# Side-chain chemistry at a minibinder interface with threonine–tRNA ligase

This site on a eumetazoan threonine–tRNA ligase poses a mixed chemical problem. A largely nonpolar helical face lies beside loops and a strand that present aromatic rings, backbone polar groups and a carboxylate. A binder has to cover the hydrophobic surface while compensating any polar groups it takes out of water.

Target sequence: MIHRAILGSVERMLAILAENYAGKWPFWLSPFQVMVIPTGASTEDYAKEVQRIIHEHGFMVDVDTDQGTTFSKKIRKAQLAQYNFILVVGDREKQNSTVNIRTRDSKQHGERSLTELVSRLSELCESRVRNAEEVF

Starting 89-residue minibinder: SSSEEKEERIERIVMRALEVITRFIKKEVKEELPSPEELKELEEEVIEEFDKFLEKLKLSPEFREKLREKVRERLREFFAKLIKEAENQ

Backbone model:
């Protein structure tokens, strides 16, 4: 009885994923929610810490510390992969415990504390809005 | 190499979708507390839904079968934990 409601939701989620497997997924369902990118070697440890914290709050988050690619290439790669939110962390952000936020539509939303970001992302997931990047 | 990159991307998408969906199921199971028998039935039906999903992705037969086995393994492991928890209630 009760498992039919769960199954119906799973069927709807898979239908959404099948229609959008080319990569423009709503944030709450996205397998590519957040990408963290350091601006250089001095902020790689902070980028990994940011990734760890966001992951512990239940988000699908990656960090790109690939030594063989430039910062500009990391940004383009994350945009092509359609990560909903791209977090840039430089020395300023490391010092201030903040991140600089871009969305996959290439809009820049500026610097925010990690605490404020996590709170807002949680709201967007819970509300299941389809336009999270627009209303962020 | 380009074919390998596409296959890696698709596999990441499928396996992360699996993670998102199993988190949803776990949350609902905690609220609804289905019986072990209900969970066994749900497992079979969820596996079938993922099989249908993979058929829609226009994959090579070899790659689809690789993903199907990975998806089924993760789902059976996931449900085994849920069923064990329900039996302890």
């Amino acid at each position: 009885m009760i498992h039919r409601a769960i199954l119906g939701s799973v069927e709807r989620m898979l239908a959404i994923l099948a229609e959008n497997y080319a990569g423009k997924w709503p944030f709450w369902l996205s397998p590519f929610q957040v990408m963290v990118i350091p601006t250089g070697a001095s902020t790689e440890d902070y980028a990994k810490e940011v990734q760890r914290i966001i992951h512990e709050h239940g988000f699908m988050v990656d960090v790109d510390t690939d030594q063989g690619t430039t910062f500009s290439k990391k940004i383009r790669k994350a945009q092509l992969a359609q990560y909903n939110f791209i977090l840039v962390v430089g020395d300023r952000e490391k010092q201030n415990s903040t991140v600089n936020i871009r969305t996959r539509d290439s809009k820049q939303h500026g610097e925010r504390s990690l605490t404020e970001l996590v709170s807002r992302l949680s709201e967007l997931c819970e509300s299941r809005v389809r336009n999270a990047e627009e209303v962020f | 190499s380009s074919s390998e990159e596409k296959e890696e991307r698709i596999e990441r998408i499928v396996m992360r979708a699996l993670e998102v969906i199993t988190r949803f199921i776990k949350k609902e199971v905690k609220e609804e507390l289905p019986s072990p028998e209900e969970l066994k039935e749900l497992e079979e039906e969820v596996i079938e839904e993922f099989d249908k999903f993979l058929e829609k992705l226009k994959l090579s037969p070899e790659f689809r079968e690789k993903l199907r086995e990975k998806v089924r393994e993760r789902l059976r492991e996931f449900f085994a934990k849920l069923i064990k928890e329900a039996e302890n209630q």

All structures and effects on binding described here are computed, and only experiments could confirm them. Each step mutates the running best and is compared with it. Mutated residues belong to the binder, and the partners they touch belong to the target.

## Helix 1 and the target's loops

Step 1 combines Ile13→Val in helix 1 with Glu45→Lys in helix 2. Ile13 rests against target Trp25, while Glu45 hydrogen-bonds to His3 and touches Leu7. The pair is predicted to stabilize the complex and is carried forward. Both positions keep their partners, although the hydrogen bond goes. Lysine may offset negative charge near target Glu11, but neither mutation is tested alone.

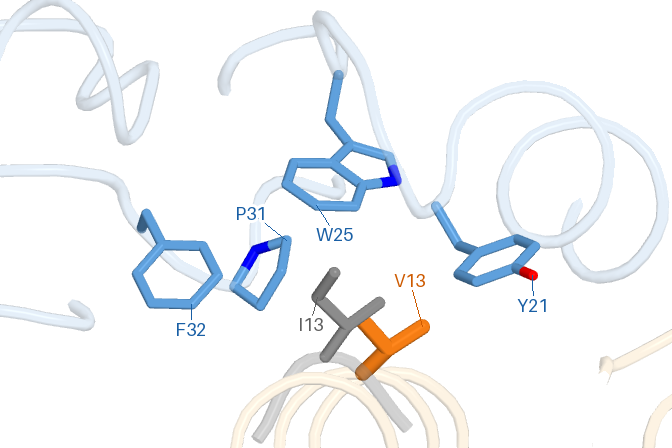
Ile13→Val is shown with the old side chain gray, the new one orange, and target Tyr21, Trp25, Pro31 and Phe32 blue. Only one of the repeated predictions is pictured each time, with dashes for its possible hydrogen bonds; some don't hold up in repeat predictions, and the text doesn't count them.

Step 2, Arg12→Tyr, replaces a residue that forms a salt bridge with Asp62, hydrogen-bonds to the Pro31 backbone and touches Phe32 and Met60. The predicted complex is less stable. Tyrosine retains Phe32 and hydrogen-bonds to Asp62, while binder Arg16 turns from the Trp28 backbone to take over the salt bridge. A neutral ring apparently cannot cover all of arginine's roles.

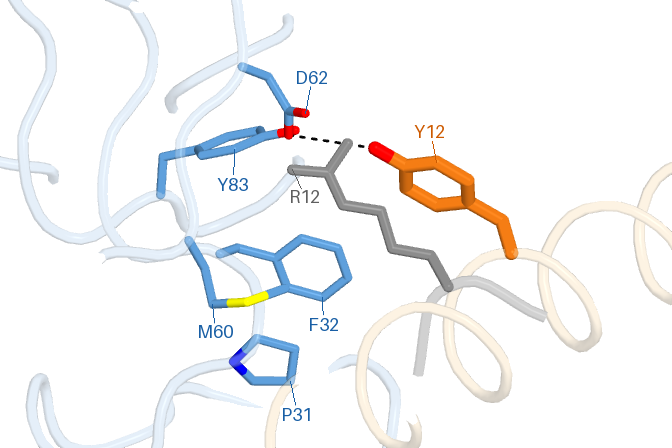
Arg12→Tyr is shown with target Pro31, Phe32, Met60 and Asp62.

Step 3 makes Ile10→Thr, at a position with no lasting contact, and Glu19→Gln, which grazes Gly58 and Met60. Together they are predicted to stabilize the complex, and both are kept. Thr10 meets Tyr21 and hydrogen-bonds to it, binder Val13 reaches Pro31, and Gln19 remains peripheral. The new bond is a plausible contributor, though the lost charge could also matter.

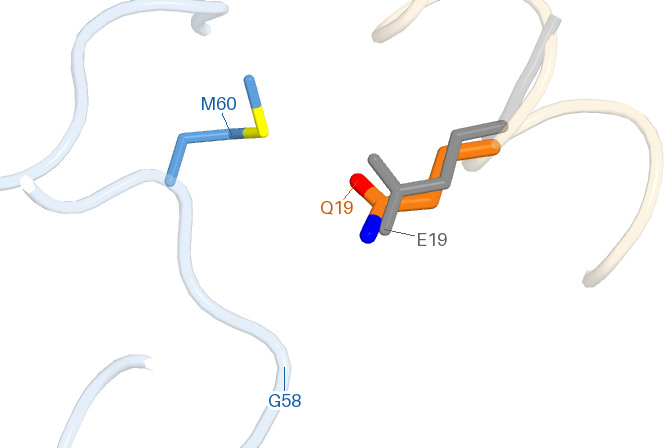
Glu19→Gln appears beside target Gly58 and Met60.

Step 4 pairs Val13→Arg with Glu41→Ser. Val13 sits among Tyr21, Trp25 and Pro31, and Glu41 touches His3. Strong destabilization is predicted. The binder shifts, Arg13 reaches Phe32 and the Ala81 backbone, and Ser41 loses touch with the target. The nonpolar niche probably cannot house a long, charged side chain.

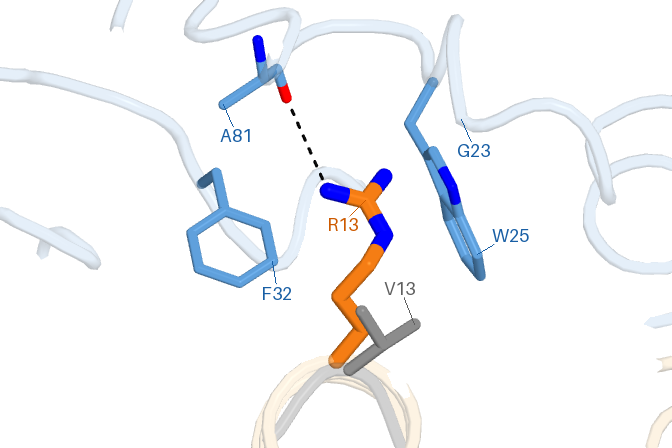
Val13→Arg is shown near target Trp25, Phe32 and Ala81, with the old binder superimposed on the new pose.

Step 5 introduces Arg16→Ser, Ala17→Ser and Glu32→Ala. Arg16 hydrogen-bonds to the backbone of Trp28, Leu29 and Ser30, Ala17 skims Leu14 and Leu17, and Glu32 touches Ile2. The set is predicted to destabilize the complex greatly. Ser17 meets Leu17 and Ala32 retains Ile2. Ser16 still touches Pro31 and Met60 but makes none of the backbone bonds, the likeliest cost.

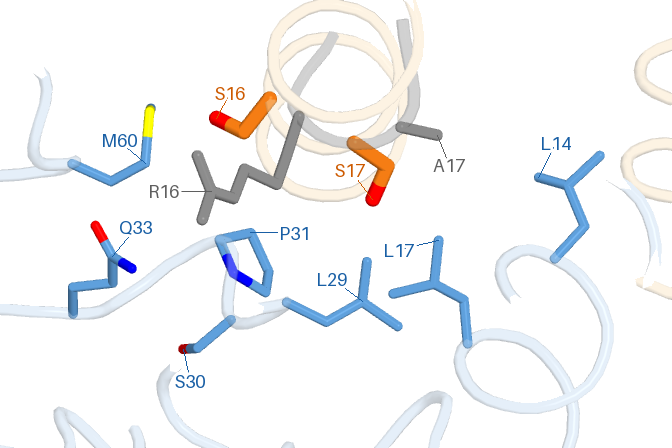
Arg16→Ser and Ala17→Ser face target Leu17, Leu29, Ser30, Pro31 and Met60.

## The edges of the interface

Step 6 tests Leu42→Val and Leu57→Ile. Leu42, in helix 2, spans His3, Ile6 and Leu7, and loop residue Leu57 lies against Tyr21. Predicted stability falls. Ile57 keeps its partner, but Val42 reaches only His3, suggesting that valine is too short to cover this nonpolar patch.

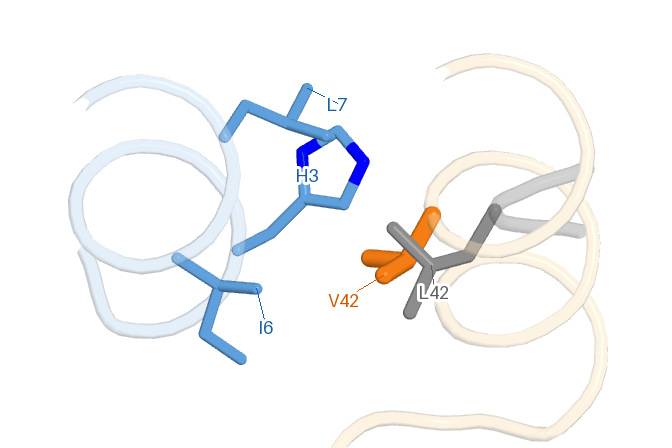
Leu42→Val is shown with target His3, Ile6 and Leu7.

Step 7 combines Arg9→Leu with the loop mutations Pro34→Leu and Lys58→Pro. Arg9 touches Phe32, Pro34 touches Ile2, and Lys58 has no regular partner. The combination is predicted to stabilize the complex and becomes the running best. Leu9 spans Tyr21, Ala22 and Phe32, Pro58 also meets Tyr21, and Leu34 only brushes the target. Fuller nonpolar coverage around target Tyr21 may explain the gain.

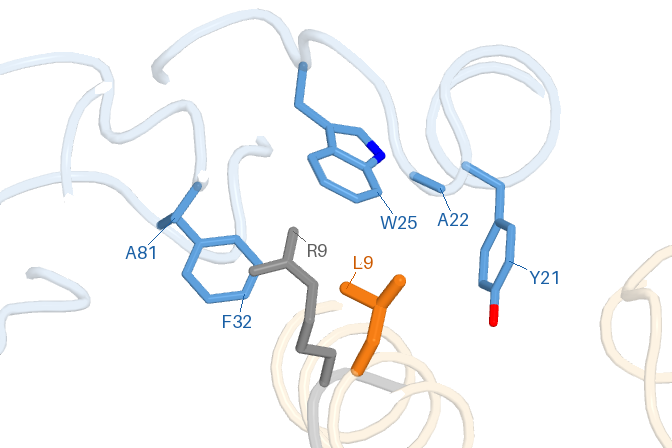
Arg9→Leu lies near target Tyr21, Ala22, Trp25 and Phe32.

Step 8 makes Arg12→Ile, Gln19→Leu and Arg23→Ser. Arg12 bonds to Asp62 and the Pro31 backbone, Gln19 grazes Gly58 and Met60, and Arg23 bonds to the Gly58 backbone. The modelled complex is much less stable. Ile12 retains only Phe32, Leu19 skims Met60, and Ser23 is disengaged. Losing both arginines' polar bonds probably outweighs any hydrophobic benefit.

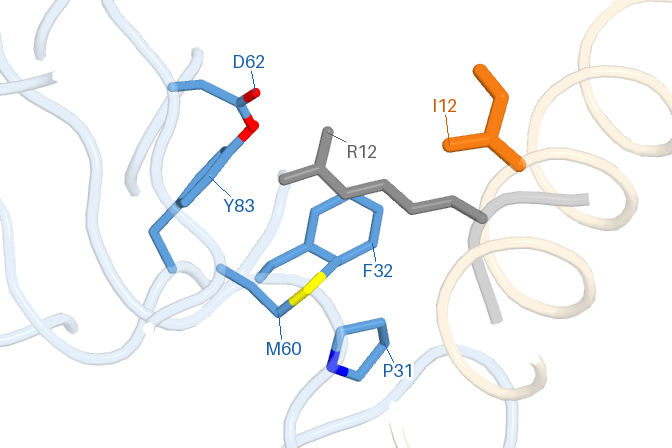
Arg12→Ile is shown with target Pro31, Phe32, Met60 and Asp62.

In step 9, Arg23→His alters the residue bonded to Gly58, Ile25→Phe enlarges one touching Val10, and Leu59→Val changes a loop residue without a steady partner. These are predicted to destabilize the complex. His23 bonds to Glu126 instead, Phe25 meets Ile6, and binder Phe24 loses Ile6 and Ser9. The added ring may displace its neighbour, at a cost that a new salt bridge from binder Lys27 to Glu126 seemingly fails to repay.

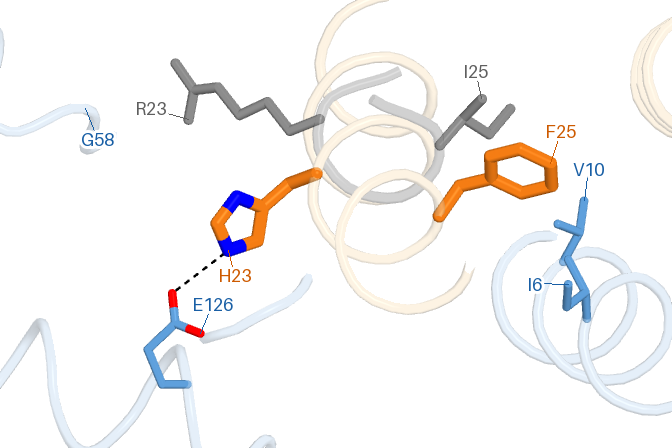
Arg23→His and Ile25→Phe appear with target Ile6, Val10, Gly58 and Glu126.

## The hydrophobic centre

Step 10 pairs Phe24→Gln with Phe53→His. Phe24 covers Ile6, Ser9 and Met13, while Phe53 covers Leu14, Leu17 and Ala18. A large loss of stability is predicted. Gln24 keeps Met13 and hydrogen-bonds to Arg128, and His53 keeps only Leu14. Polar replacements likely leave the target helix poorly covered.

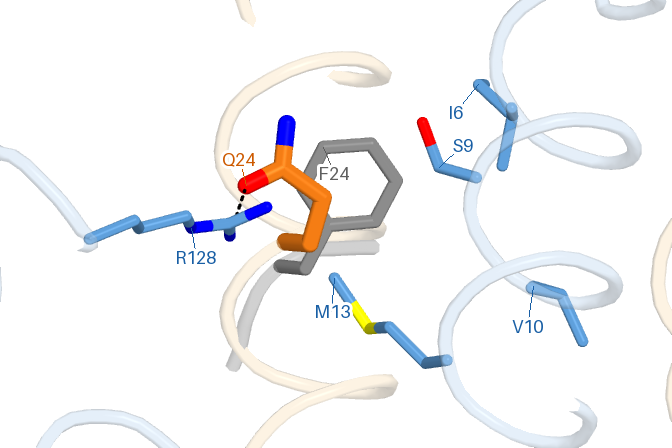
Phe24→Gln is shown with target Ile6, Ser9, Met13 and Arg128.

Step 11 shortens side chains through Val13→Ala, Leu34→Ala and Glu49→Asp. Val13 touches Trp25 and Pro31, Leu34 grazes Ile2 and Ile6, and Glu49 lies against the like-charged Glu11. This is predicted to destabilize the complex sharply. Ala13 and Asp49 keep their partners and Ala34 disengages, while binder Arg16 loses its Trp28 bond. Looser packing is possible, but the contacts single out no cause.

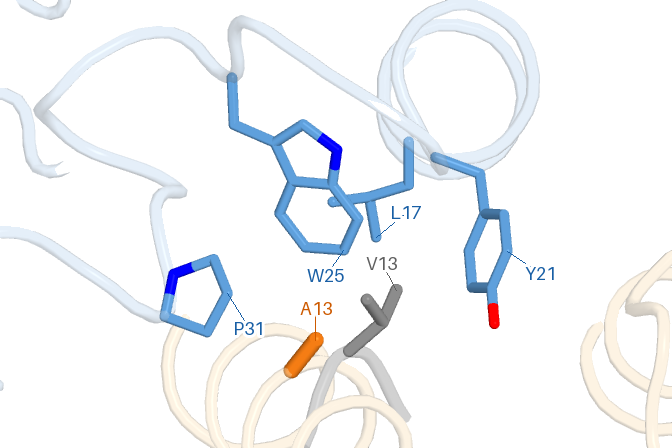
Val13→Ala sits among target Leu17, Tyr21, Trp25 and Pro31.

Step 12, Ile21→Val, trims a helix 1 residue touching Val10, Met13 and Leu14. The mutation is predicted to stabilize the complex and is retained. Valine keeps Val10 and Leu14 but gives up Met13. No new contact explains the gain, although the smaller side chain may fit with less strain.

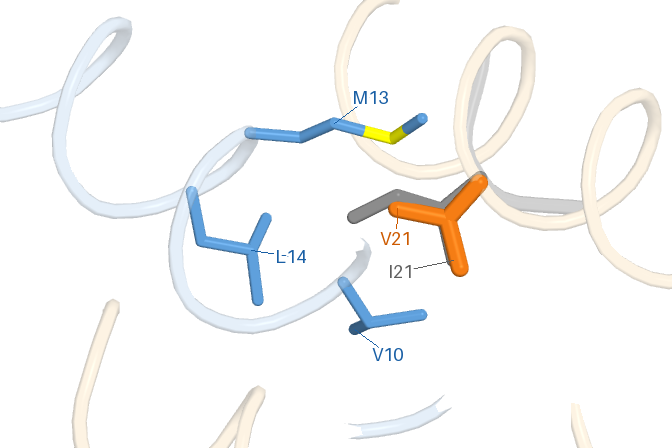
Ile21→Val faces target Val10, Met13 and Leu14.

Step 13, Phe24→Ile, removes the ring that now covers Ile6, Ser9, Val10 and Met13. On its own, it is predicted to destabilize the complex strongly. Isoleucine reaches only Met13, and binder Val21 loses Leu14. Hydrophobicity alone thus seems insufficient here without the ring's reach and breadth.

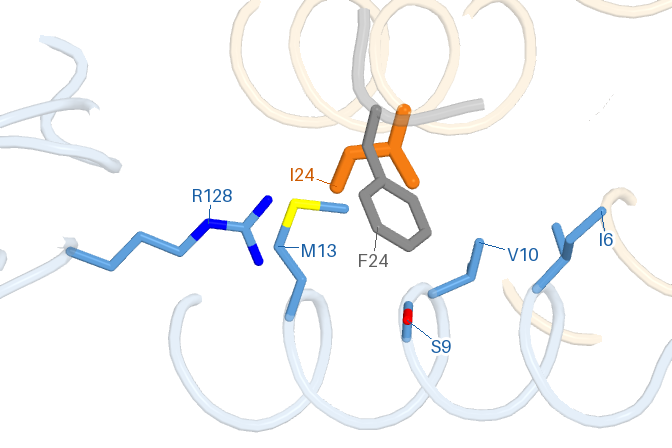
Phe24→Ile is shown with target Ile6, Ser9, Val10 and Met13.

Step 14 combines Val13→Ile, Ala17→Ser and Val21→Ala. Val13 contacts target Tyr21, Trp25 and Pro31, Ala17 skims Leu14 and Leu17, and binder Val21 contacts Val10 and Leu14. Computed stability drops steeply. Ile13 keeps only Pro31, Ser17 meets Leu17, and Ala21 exchanges Leu14 for Met13. Poorer size matching and a hydroxyl against leucine could both contribute.

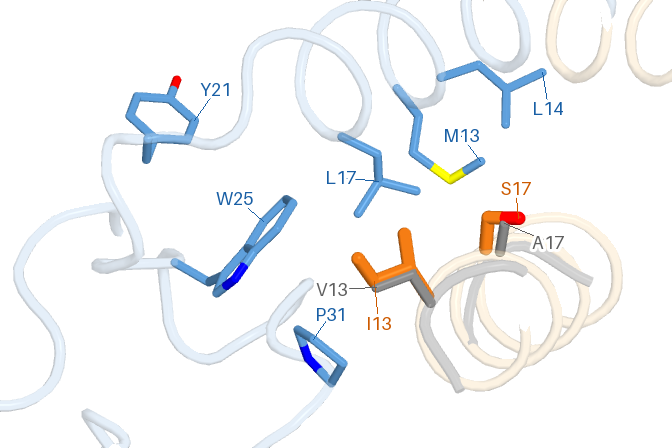
Val13→Ile and Ala17→Ser appear with target Leu14, Leu17, Tyr21, Trp25 and Pro31.

## Helix 2 and the target's leucine patch

Step 15 makes Leu34→Asn, at a loop position grazing Ile6, and Phe53→Leu, over Leu14, Leu17 and Ala18. The pair is predicted to destabilize the complex greatly. Asn34 gains a hydrogen bond to His3, but Leu53 misses Leu17, and binder Lys56 and Leu57 lose Ala18. Leucine may be too small to span the patch.

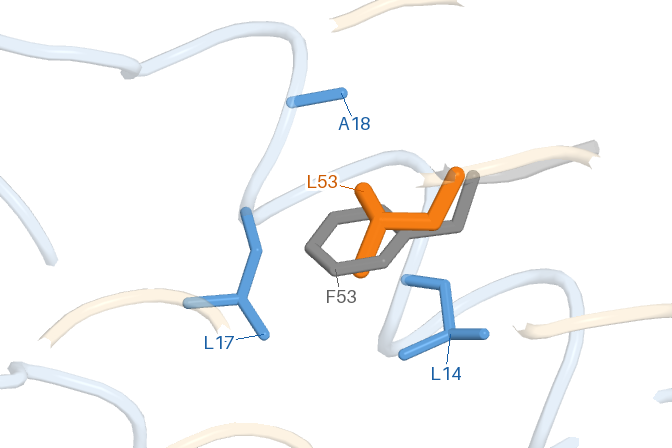
Phe53→Leu faces target Leu14, Leu17 and Ala18.

Step 16 tests Phe53→Trp on that patch, alongside Lys6→Thr and Pro58→Met. Lys6 brushes target Tyr21, and Pro58 rests against it. The prediction is a far less stable complex. Trp53 touches Leu14 and Leu17 and bonds to the Leu14 backbone, but loses Ala18, while Thr6 and Met58 disengage. The bulkier ring may push the adjoining loop away, or that loop may need proline's rigidity.

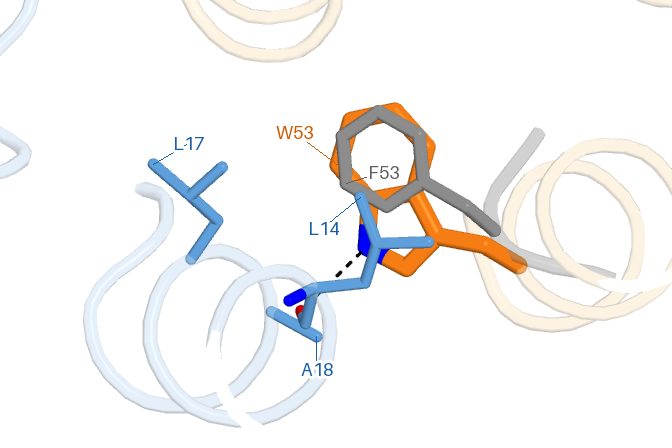
Phe53→Trp is shown with target Leu14, Leu17 and Ala18.

Step 17 introduces Glu28→Ala, Phe50→Tyr and Phe53→Met, at positions touching Ile6, Leu14 and the leucine patch, respectively. Severe destabilization is predicted. Ala28 and Tyr50 keep their partners, whereas Met53 holds only Leu14. Incomplete coverage is again a likely cause, though burying tyrosine's hydroxyl could add a penalty.

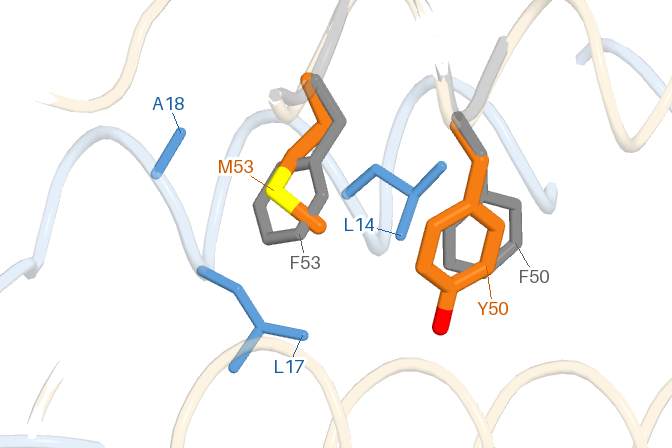
Phe53→Met and Phe50→Tyr appear beside target Leu14, Leu17 and Ala18.

## The target loop from Trp25 to Phe32

Step 18 combines Val13→Arg, Glu28→Trp and Glu49→Asp. Val13 occupies its niche by Tyr21, Trp25 and Pro31, Glu28 touches Ile6, and Glu49 adjoins Glu11. The mutations are predicted to destabilize the complex heavily. The new tryptophan adds Ser9 and Met13, and Asp49 stays near Glu11. Arg13 touches Trp25 and Phe32 and bonds to the Ala22 backbone, while binder Arg12 loses its Pro31 bond. As in step 4, arginine here appears to disturb its neighbours.

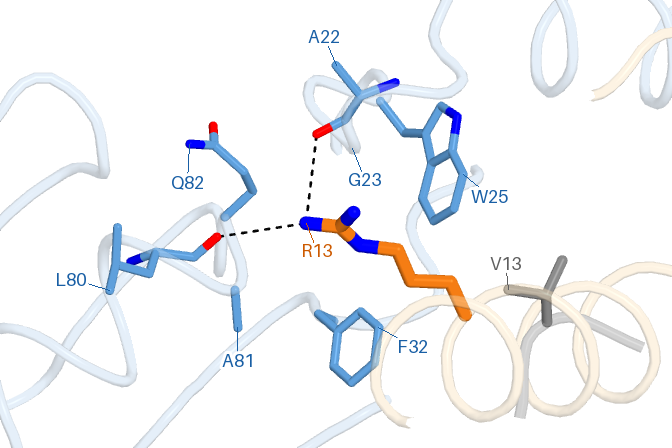
Val13→Arg is shown with target Ala22, Trp25 and Phe32.

Step 19, Arg16→Tyr, replaces the side chain bonded to the backbone of target Trp28, Leu29 and Ser30. It is predicted to destabilize the complex. Tyrosine preserves packing with Leu29, Ser30, Pro31 and Met60 and adds Leu17, but forms none of those bonds. As with serine, the missing hydrogen bonds probably matter.

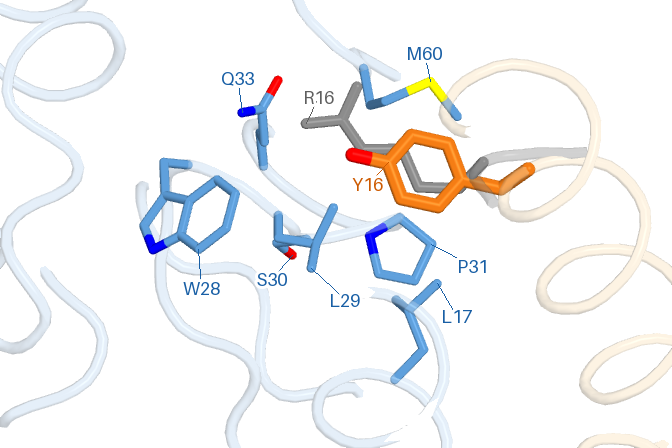
Arg16→Tyr faces target Leu17, Trp28, Leu29, Ser30, Pro31 and Met60.

## The interface as a whole

The best design comes from step 12 and carries Arg9→Leu, Ile10→Thr, Ile13→Val, Glu19→Gln, Ile21→Val, Pro34→Leu, Glu45→Lys and Lys58→Pro. Its complex is predicted to be far more stable than the starting one, and the interface is modelled with confidence.

Final sequence: SSSEEKEELTERVVMRALQVVTRFIKKEVKEELLSPEELKELEEKVIEEFDKFLEKLPLSPEFREKLREKVRERLREFFAKLIKEAENQ

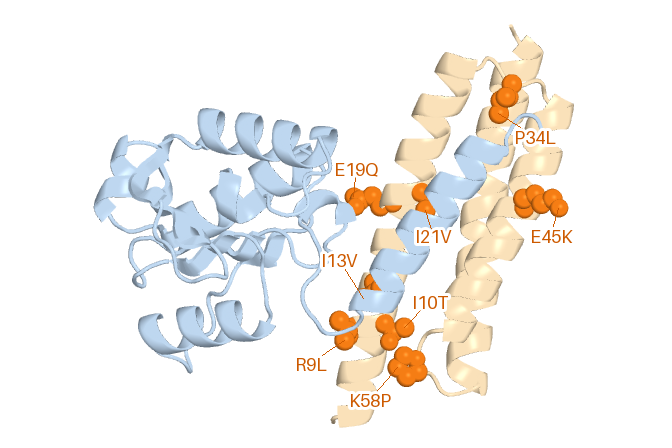
The final complex shows the target in pale blue and the binder in pale orange, with side chains that differ from the start as orange spheres.

Along the target helix, the predictions favor closely fitted nonpolar side chains: phenylalanine at binder positions 24 and 53, valine at 21 and leucine at 42. Around target Tyr21 and Trp25, they favor a compact valine at 13, accompanied by Leu9, Pro58 and a hydrogen-bonding Thr10. Against the polar groups, they favor arginines: at 12 for target Asp62, at 16 for the Trp28–Ser30 backbone, and at 23 for the Gly58 backbone. Single mutations support the choices at 12, 16, 21 and 24, while the others are inferred from combinations.

The predictions disfavor neutral replacements for these arginines, a long charged residue at 13, and polar groups in the hydrophobic centre. They also disfavor replacing either phenylalanine with a side chain that covers less of the target helix, even when it adds a hydrogen bond.